# Fitting a nanobody to a Lewinellaceae single-stranded DNA-binding protein

This site on the single-stranded DNA-binding protein from Lewinellaceae posed a problem of mixed chemistry. Greasy and aromatic side chains, which favor burial, lay beside acidic ones, which need water or a polar partner. A nanobody had to accommodate both across strands, a loop and a helical stretch. All structures and binding changes described here came from computation, not experiment.

Target sequence: MNQLTLIGQVRKPMTYHCTEGGRDMLRFAVATGGTETASNSKAGTTYYPALTEHHCIAWGPAALDLHAHLGKGDRLMINGELHYRTHRNRKGDLQRFAEIYVRGYTYL

Starting nanobody: QVQLQESGGGLVQPGGSLRLSCAASGRTGKILSMSWFRQAPGKEREFVAVAVWVTDRTFYADSVQGRFTVSRDDAKNTVYLQMNSLKPEDTAVYYCAIAILAGRNSGYRYWGQGTQVTVSA

Backbone model:
Amino acid sequence: MNQLTLIGQVRKPMTYHCTEGGRDMLRFAVATGGTETASNSKAGTTYYPALTEHHCIAWGPAALDLHAHLGKGDRLMINGELHYRTHRNRKGDLQRFAEIYVRGYTYL
Amino acid sequence: QVQLQESGGGLVQPGGSLRLSCAASGRTGKILSMSWFRQAPGKEREFVAVAVWVTDRTFYADSVQGRFTVSRDDAKNTVYLQMNSLKPEDTAVYYCAIAILAGRNSGYRYWGQGTQVTVSA
């Protein structure tokens, strides 16, 4: 079983792509653990709590629907699958990037 | 709503060329991409080519790479498919499709009615 749930806030930018098979695709990020907006502190200093950003990918009708509805900071629940993409950088080092494949979502 | 009008199909000999056009009209909003698919009798619809408006990138199916070229006219909301070195296996109904953001909360893909391309001696 490969299944996860995220509840978090949408981050900008969202990027529309088309797959090589002509399918609509959206890449976006969901943040958990804090807020992006500045918070007030005792000294008046802007303070950002720690955040985890999750890279999400949606395809087909979900990609178009999410792209049309989501704004920065909107709350979203995602049911998805965790995948890793491997990339070799210019130095030949192998790098792994986590990607969440959206299988379901709910606007909050 | 959006309407797509394909044109330029017809009968052509092997090795010949055709140019298809697809014009989008109506409430297009922000165009994300316009694309070409085809369906031969008894087969499933397959991807041919796409012009991605927002990134200005193009992609092609392996079967048409190097023979077909997709292009666009932003002022007319029109995508073109230049088909060169046509083969009998390119015979199909060619469909135009568009993906749009049609305002707040409205993201859609629309399909044209198709245009017939026949490659035969």

Residues are numbered sequentially along each chain, not by an antibody scheme. At the start, the nanobody's CDR1 and CDR2 gathered around the target's Tyr16, while framework Phe37 and Phe47 covered the target loop from Glu20 to Gly22. CDR3 spanned the target's Asp24 and the helical stretch from Leu64 to His69. Each step mutated the running best, initially this nanobody, and was judged against it.

## Step 1: V50P and G107A

With V50P and G107A, predicted affinity decreased sharply. Val50 in CDR2 had rested against the target's Cys18, and Gly107 in CDR3 had grazed its Leu64 and Ala68. The variant had no reliable pose. Both mutations restrict the backbone, but their effects were not separated here.

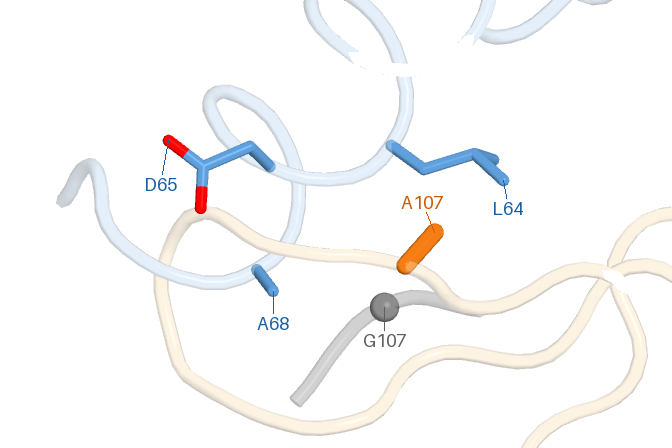
G107A overlaid on the earlier pose near target Leu64, Asp65 and Ala68, with the old side chain gray, the new one orange and target residues blue. The close-ups each come from a single predicted structure, whose polar contacts are dashed; the text counts only contacts that most of the models share.

## Step 2: L101I and R109Y

The CDR3 pair L101I and R109Y caused a large decrease in predicted affinity. Leu101 had lain against the target's His67 and Ala68, while Arg109 formed a salt bridge with its Asp24. No dependable pose emerged. Tyrosine lacks arginine's charge, although the reshaped side chain at 101 may also have mattered.

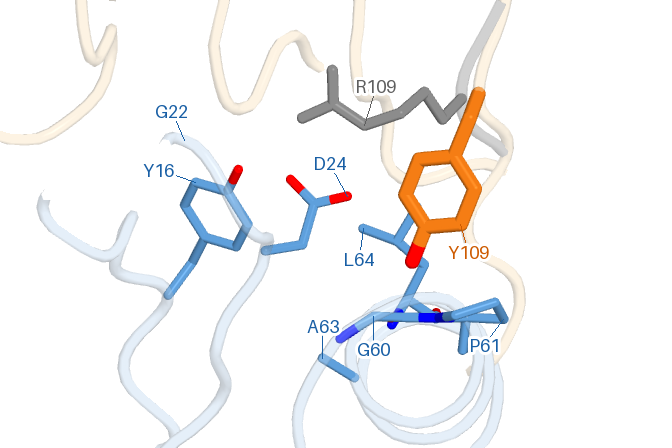
R109Y overlaid on the earlier pose near target Gly22, Asp24 and Leu64.

## Step 3: L32I

L32I alone decreased predicted affinity steeply. Leu32 in CDR1 had touched both Tyr16 and His67 of the target, and the variant could not be placed with confidence. Isoleucine is equally large but branches nearer the backbone, so shape probably mattered more than greasiness.

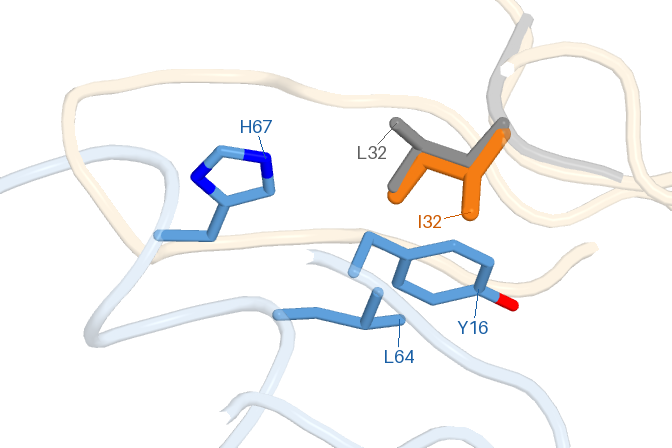
L32I overlaid on the earlier pose near target Tyr16, Leu64 and His67.

## Step 4: G107D

Predicted affinity decreased greatly with G107D, and the pose became uncertain. Where glycine had skimmed the target's nonpolar Leu64 and Ala68, aspartate added bulk and a charge that would be costly to bury.

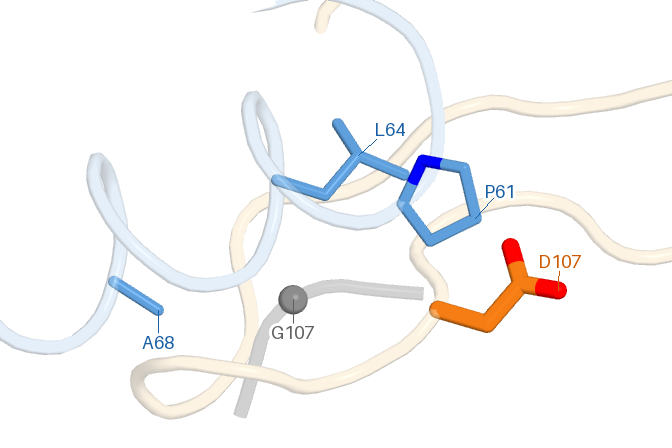
G107D overlaid on the earlier pose near target Pro61, Leu64 and Ala68.

## Step 5: L32V and R109S

Combining L32V and R109S brought a large decrease in predicted affinity, with no trustworthy pose. Valine, branched like isoleucine, offered less reach toward the target's Tyr16 and His67. Serine could not replace the salt bridge to its Asp24. Either change could have been responsible.

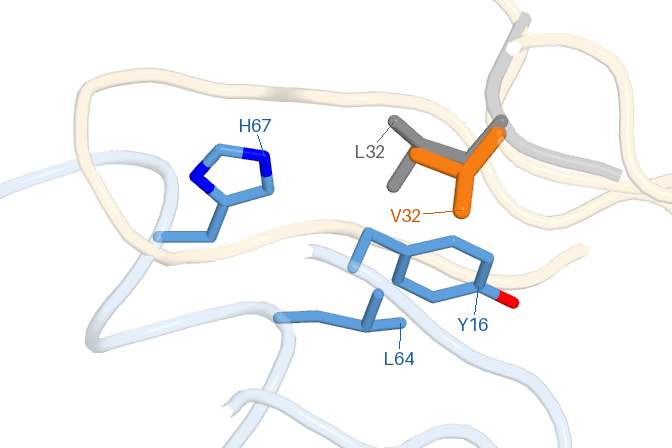
L32V overlaid on the earlier pose near target Tyr16, Leu64 and His67.

## Step 6: G107F

G107F decreased predicted affinity by a wide margin and left the pose unresolved. A nonpolar ring might seem suited to the target's Leu64, but glycine's light contact apparently did not signal room to fill.

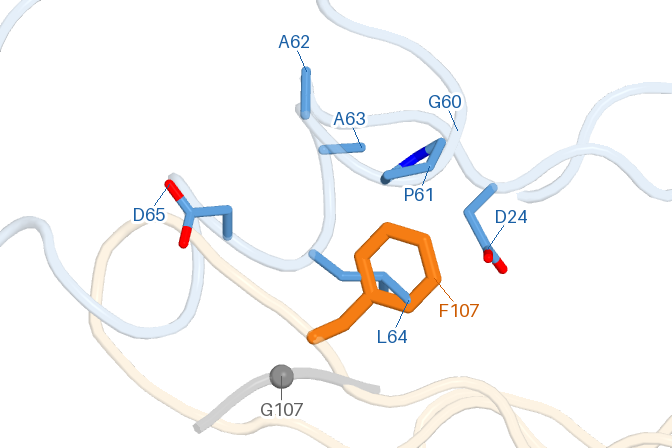
G107F overlaid on the earlier pose near target Pro61, Leu64 and Asp65.

## Step 7: S106Y

After S106Y in CDR3, predicted affinity decreased heavily. Ser106 had only brushed the target's Ala68, and the variant lacked a convincing pose. So faint a contact did not explain the loss.

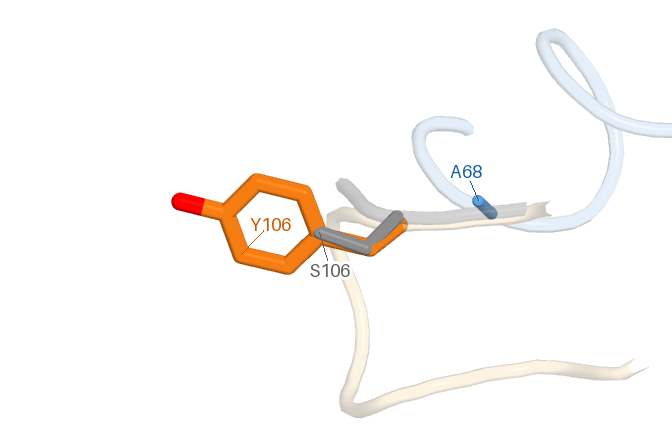
S106Y beside target Ala68.

## Step 8: A99S

A99S increased predicted affinity greatly and became the running best. Ala99 in CDR3 had leaned on the target's Leu64. Serine kept that contact and added a hydrogen bond to the target's Asp24, while the nanobody's Arg109 gained one to the backbone of target Gly22. The small hydroxyl seemingly supplied the acid with a partner without crowding the leucine.

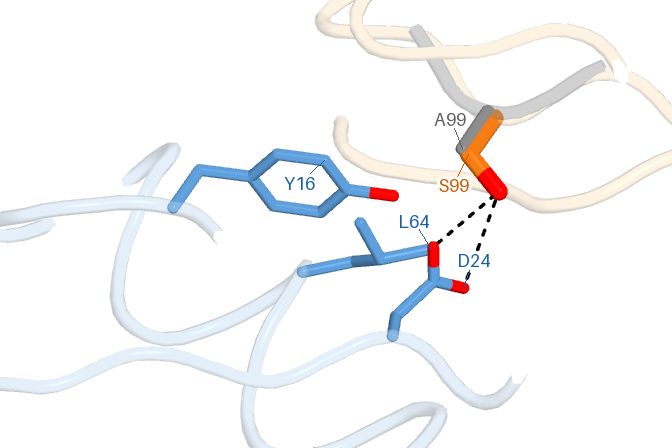
A99S among target Tyr16, Asp24 and Leu64.

## Step 9: L101Y and Y108L

A large decrease in predicted affinity followed L101Y and Y108L, both in CDR3. Leu101 had covered the target's His67 and Ala68, whereas Tyr108 scarcely reached its Leu64. No firm pose remained. A ring may have fitted poorly at 101, but neither mutation was tested alone.

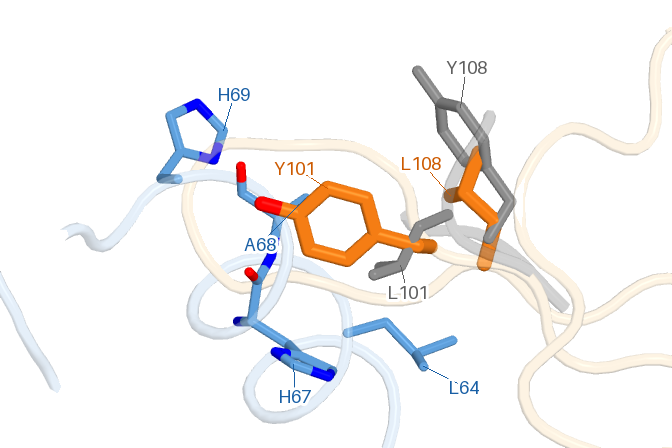
L101Y and Y108L overlaid on the earlier pose near target Leu64, His67, Ala68 and His69.

## Step 10: S99N and R104K

S99N with R104K sharply decreased predicted affinity, leaving no credible pose. Asparagine can donate hydrogen bonds, but may have been too large for serine's place between the target's Asp24 and Leu64. Arg104 in CDR3 had only grazed target Ala68, though its replacement could also have contributed.

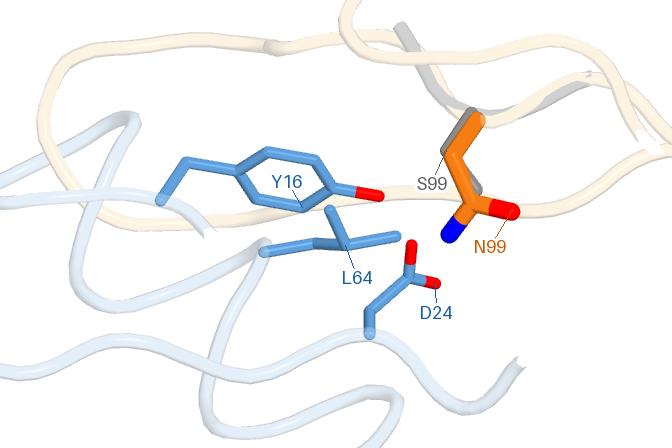
S99N overlaid on the earlier pose near target Tyr16, Asp24 and Leu64.

## Step 11: V54I and G103A

Predicted affinity decreased with V54I and G103A. Val54 in CDR2 had touched the target's Tyr16, and Gly103 in CDR3 had skimmed its Ala68. Neither larger replacement held a steady contact. The nanobody's Asn105 also lost its backbone-to-backbone hydrogen bond with target Ala68, suggesting that CDR3 had shifted.

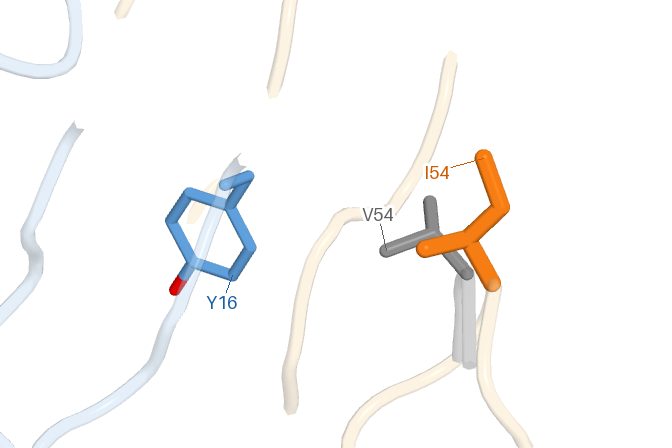
V54I beside target Tyr16.

## Step 12: G107A

On its own, G107A produced a large decrease in predicted affinity. Alanine pressed against the target's Leu64, which glycine had hardly touched. However, the nanobody's Ser99 lost its contact with that leucine, and Asn105 lost its backbone bond to target Ala68. One methyl group apparently displaced more useful interactions than it created.

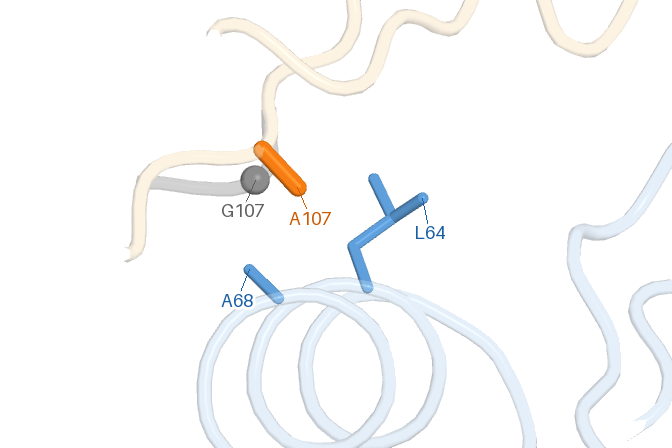
G107A beside target Leu64 and Ala68.

## Step 13: L101K

L101K decreased predicted affinity. Lysine retained leucine's contact with the target's His67 but not with Ala68. The nanobody's Phe59 gained contact with target Glu20, and Tyr108 settled against target Leu64 and hydrogen-bonded to Asp65. Meanwhile, the nanobody's Phe37 left target Gly22, and Asn105 lost both its bond to target Ala68 and its contact with His69. The interface seemed to rearrange without recovering what leucine had provided.

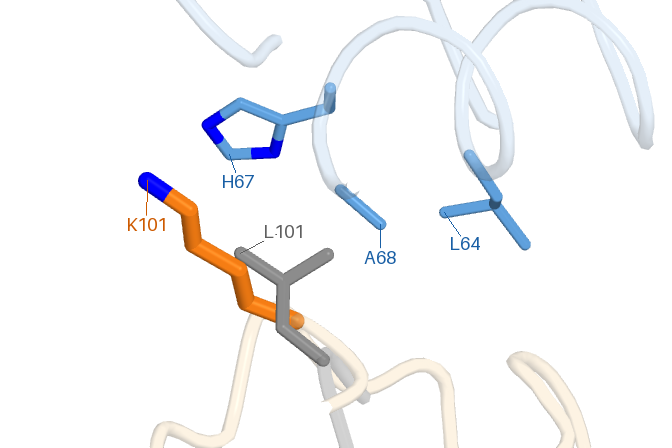
L101K beside target Leu64, His67 and Ala68.

## Step 14: S33F and N105H

Together, S33F and N105H decreased predicted affinity severely, and no clear pose was found. Ser33 in CDR1 had nestled against the target's Tyr16 and hydrogen-bonded to it, and phenylalanine has no hydroxyl for such a bond. Histidine put a ring where Asn105 had met target Ala68 and His69. Their separate costs remained unknown.

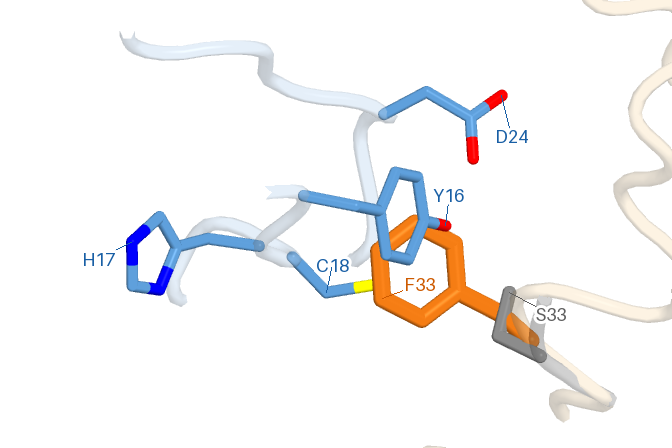
S33F overlaid on the earlier pose near target Tyr16, Cys18 and Asp24.

## Step 15: R57S and S99A

For R57S and S99A, the decrease in predicted affinity was large and the pose uncertain. Alanine removed the hydroxyl that had bonded to the target's Asp24. Yet the starting design had held a pose with Ala99, so Arg57 in CDR2 may have helped indirectly despite having no stable target contact.

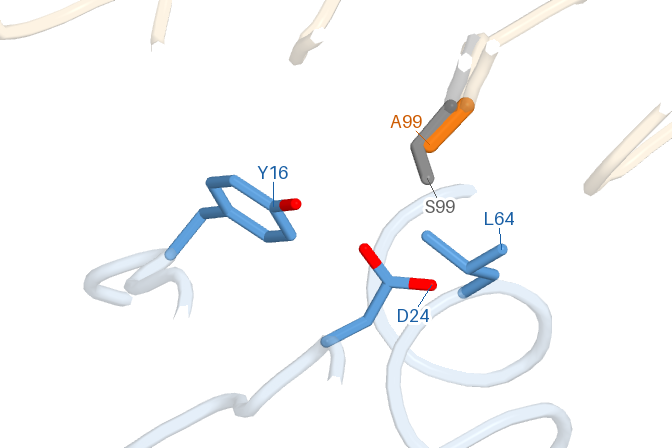
S99A among target Tyr16, Asp24 and Leu64.

## Step 16: G107D

G107D, now alongside Ser99, again decreased predicted affinity greatly and gave no reliable pose. The added hydrogen bonds evidently did not offset placing aspartate near the target's Leu64 and Ala68.

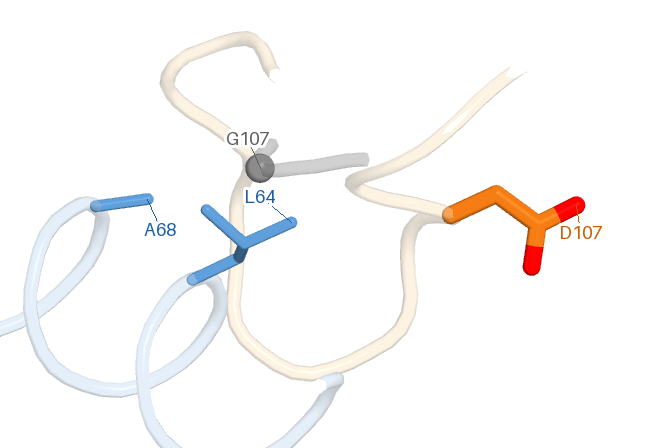
G107D overlaid on the earlier pose near target Leu64 and Ala68.

## Step 17: N105G and S106L

With N105G and S106L, predicted affinity increased, and the pair joined Ser99 in the running best. Gly105 kept the backbone bond to the target's Ala68, which needs no side chain, but gave up contact with its His69. Leu106, like serine, only brushed that alanine. The contacts did not explain the gain, and neither mutation could be credited alone.

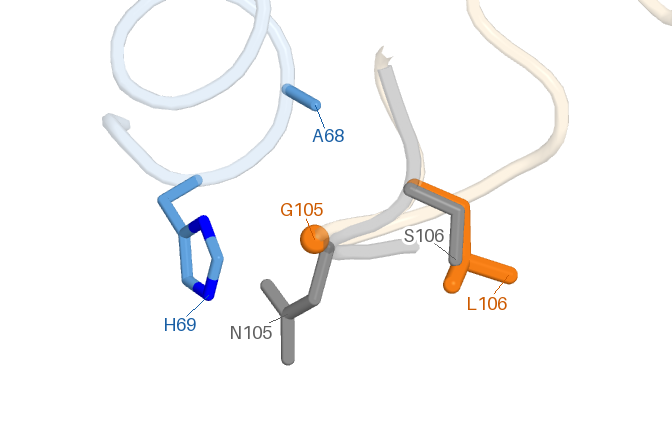
N105G and S106L beside target Ala68 and His69.

## Step 18: G107S

G107S led to a steep decrease in predicted affinity. Glycine had lightly touched the target's Leu64, Asp65 and Ala68, whereas serine sat against Leu64. The nanobody's Ser33, Phe37 and Ser99 lost their packing against target Tyr16, Gly22 and Leu64, respectively. Even this small side chain seemed to unseat distant contacts.

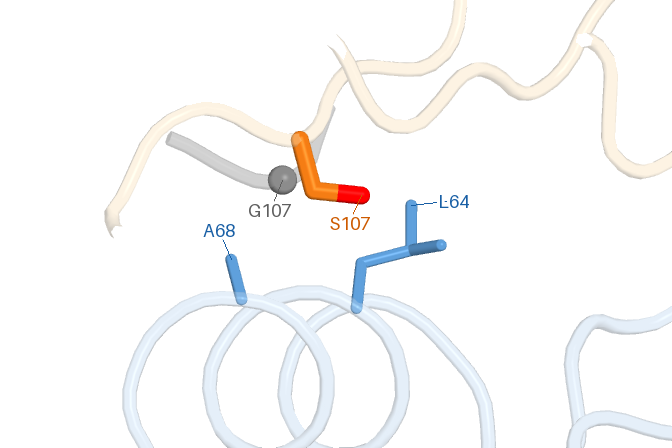
G107S beside target Leu64 and Ala68.

## The resulting design

The best design overall came from step 17 and carried A99S, N105G and S106L. Its predicted affinity was far higher than at the start, and its interface was modelled with confidence.

Final nanobody: QVQLQESGGGLVQPGGSLRLSCAASGRTGKILSMSWFRQAPGKEREFVAVAVWVTDRTFYADSVQGRFTVSRDDAKNTVYLQMNSLKPEDTAVYYCAISILAGRGLGYRYWGQGTQVTVSA

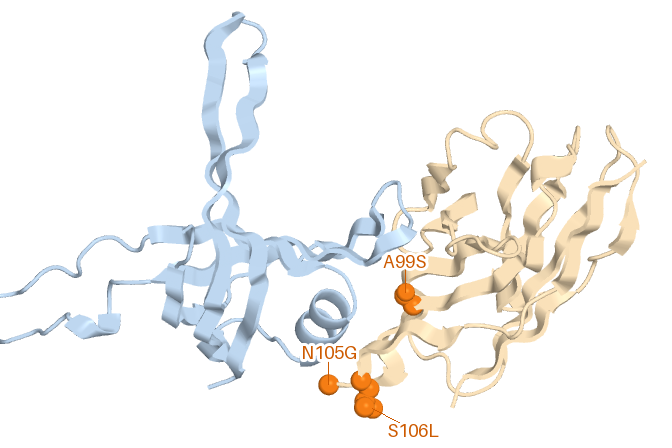
The final complex, with the target pale blue, the nanobody pale orange and side chains that differ from the start as orange spheres.

## What this target wants from a binder

Around the target's Asp24, the predictions favored a small hydrogen-bond donor, Ser99, beside positively charged Arg109. Around its Tyr16, they favored Leu32 and the hydroxyl of Ser33, accompanied by nonpolar Val52 and Val54. Val50 covered target Cys18, and aromatic Phe37 and Phe47 covered the glycine-rich loop. Support for most of these was weaker than for Leu32 and Ser99, because they were mutated only in pairs or not at all.

Along the target's helical stretch, the predictions favored nonpolar Leu101 against His67 and Ala68, a backbone bond from position 105 to Ala68, and glycine at 107. They disfavored every side chain tried at 107, branching near the backbone at 32, lysine at 101 and tyrosine at 106. New contacts were poor bargains when they came at the cost of established ones.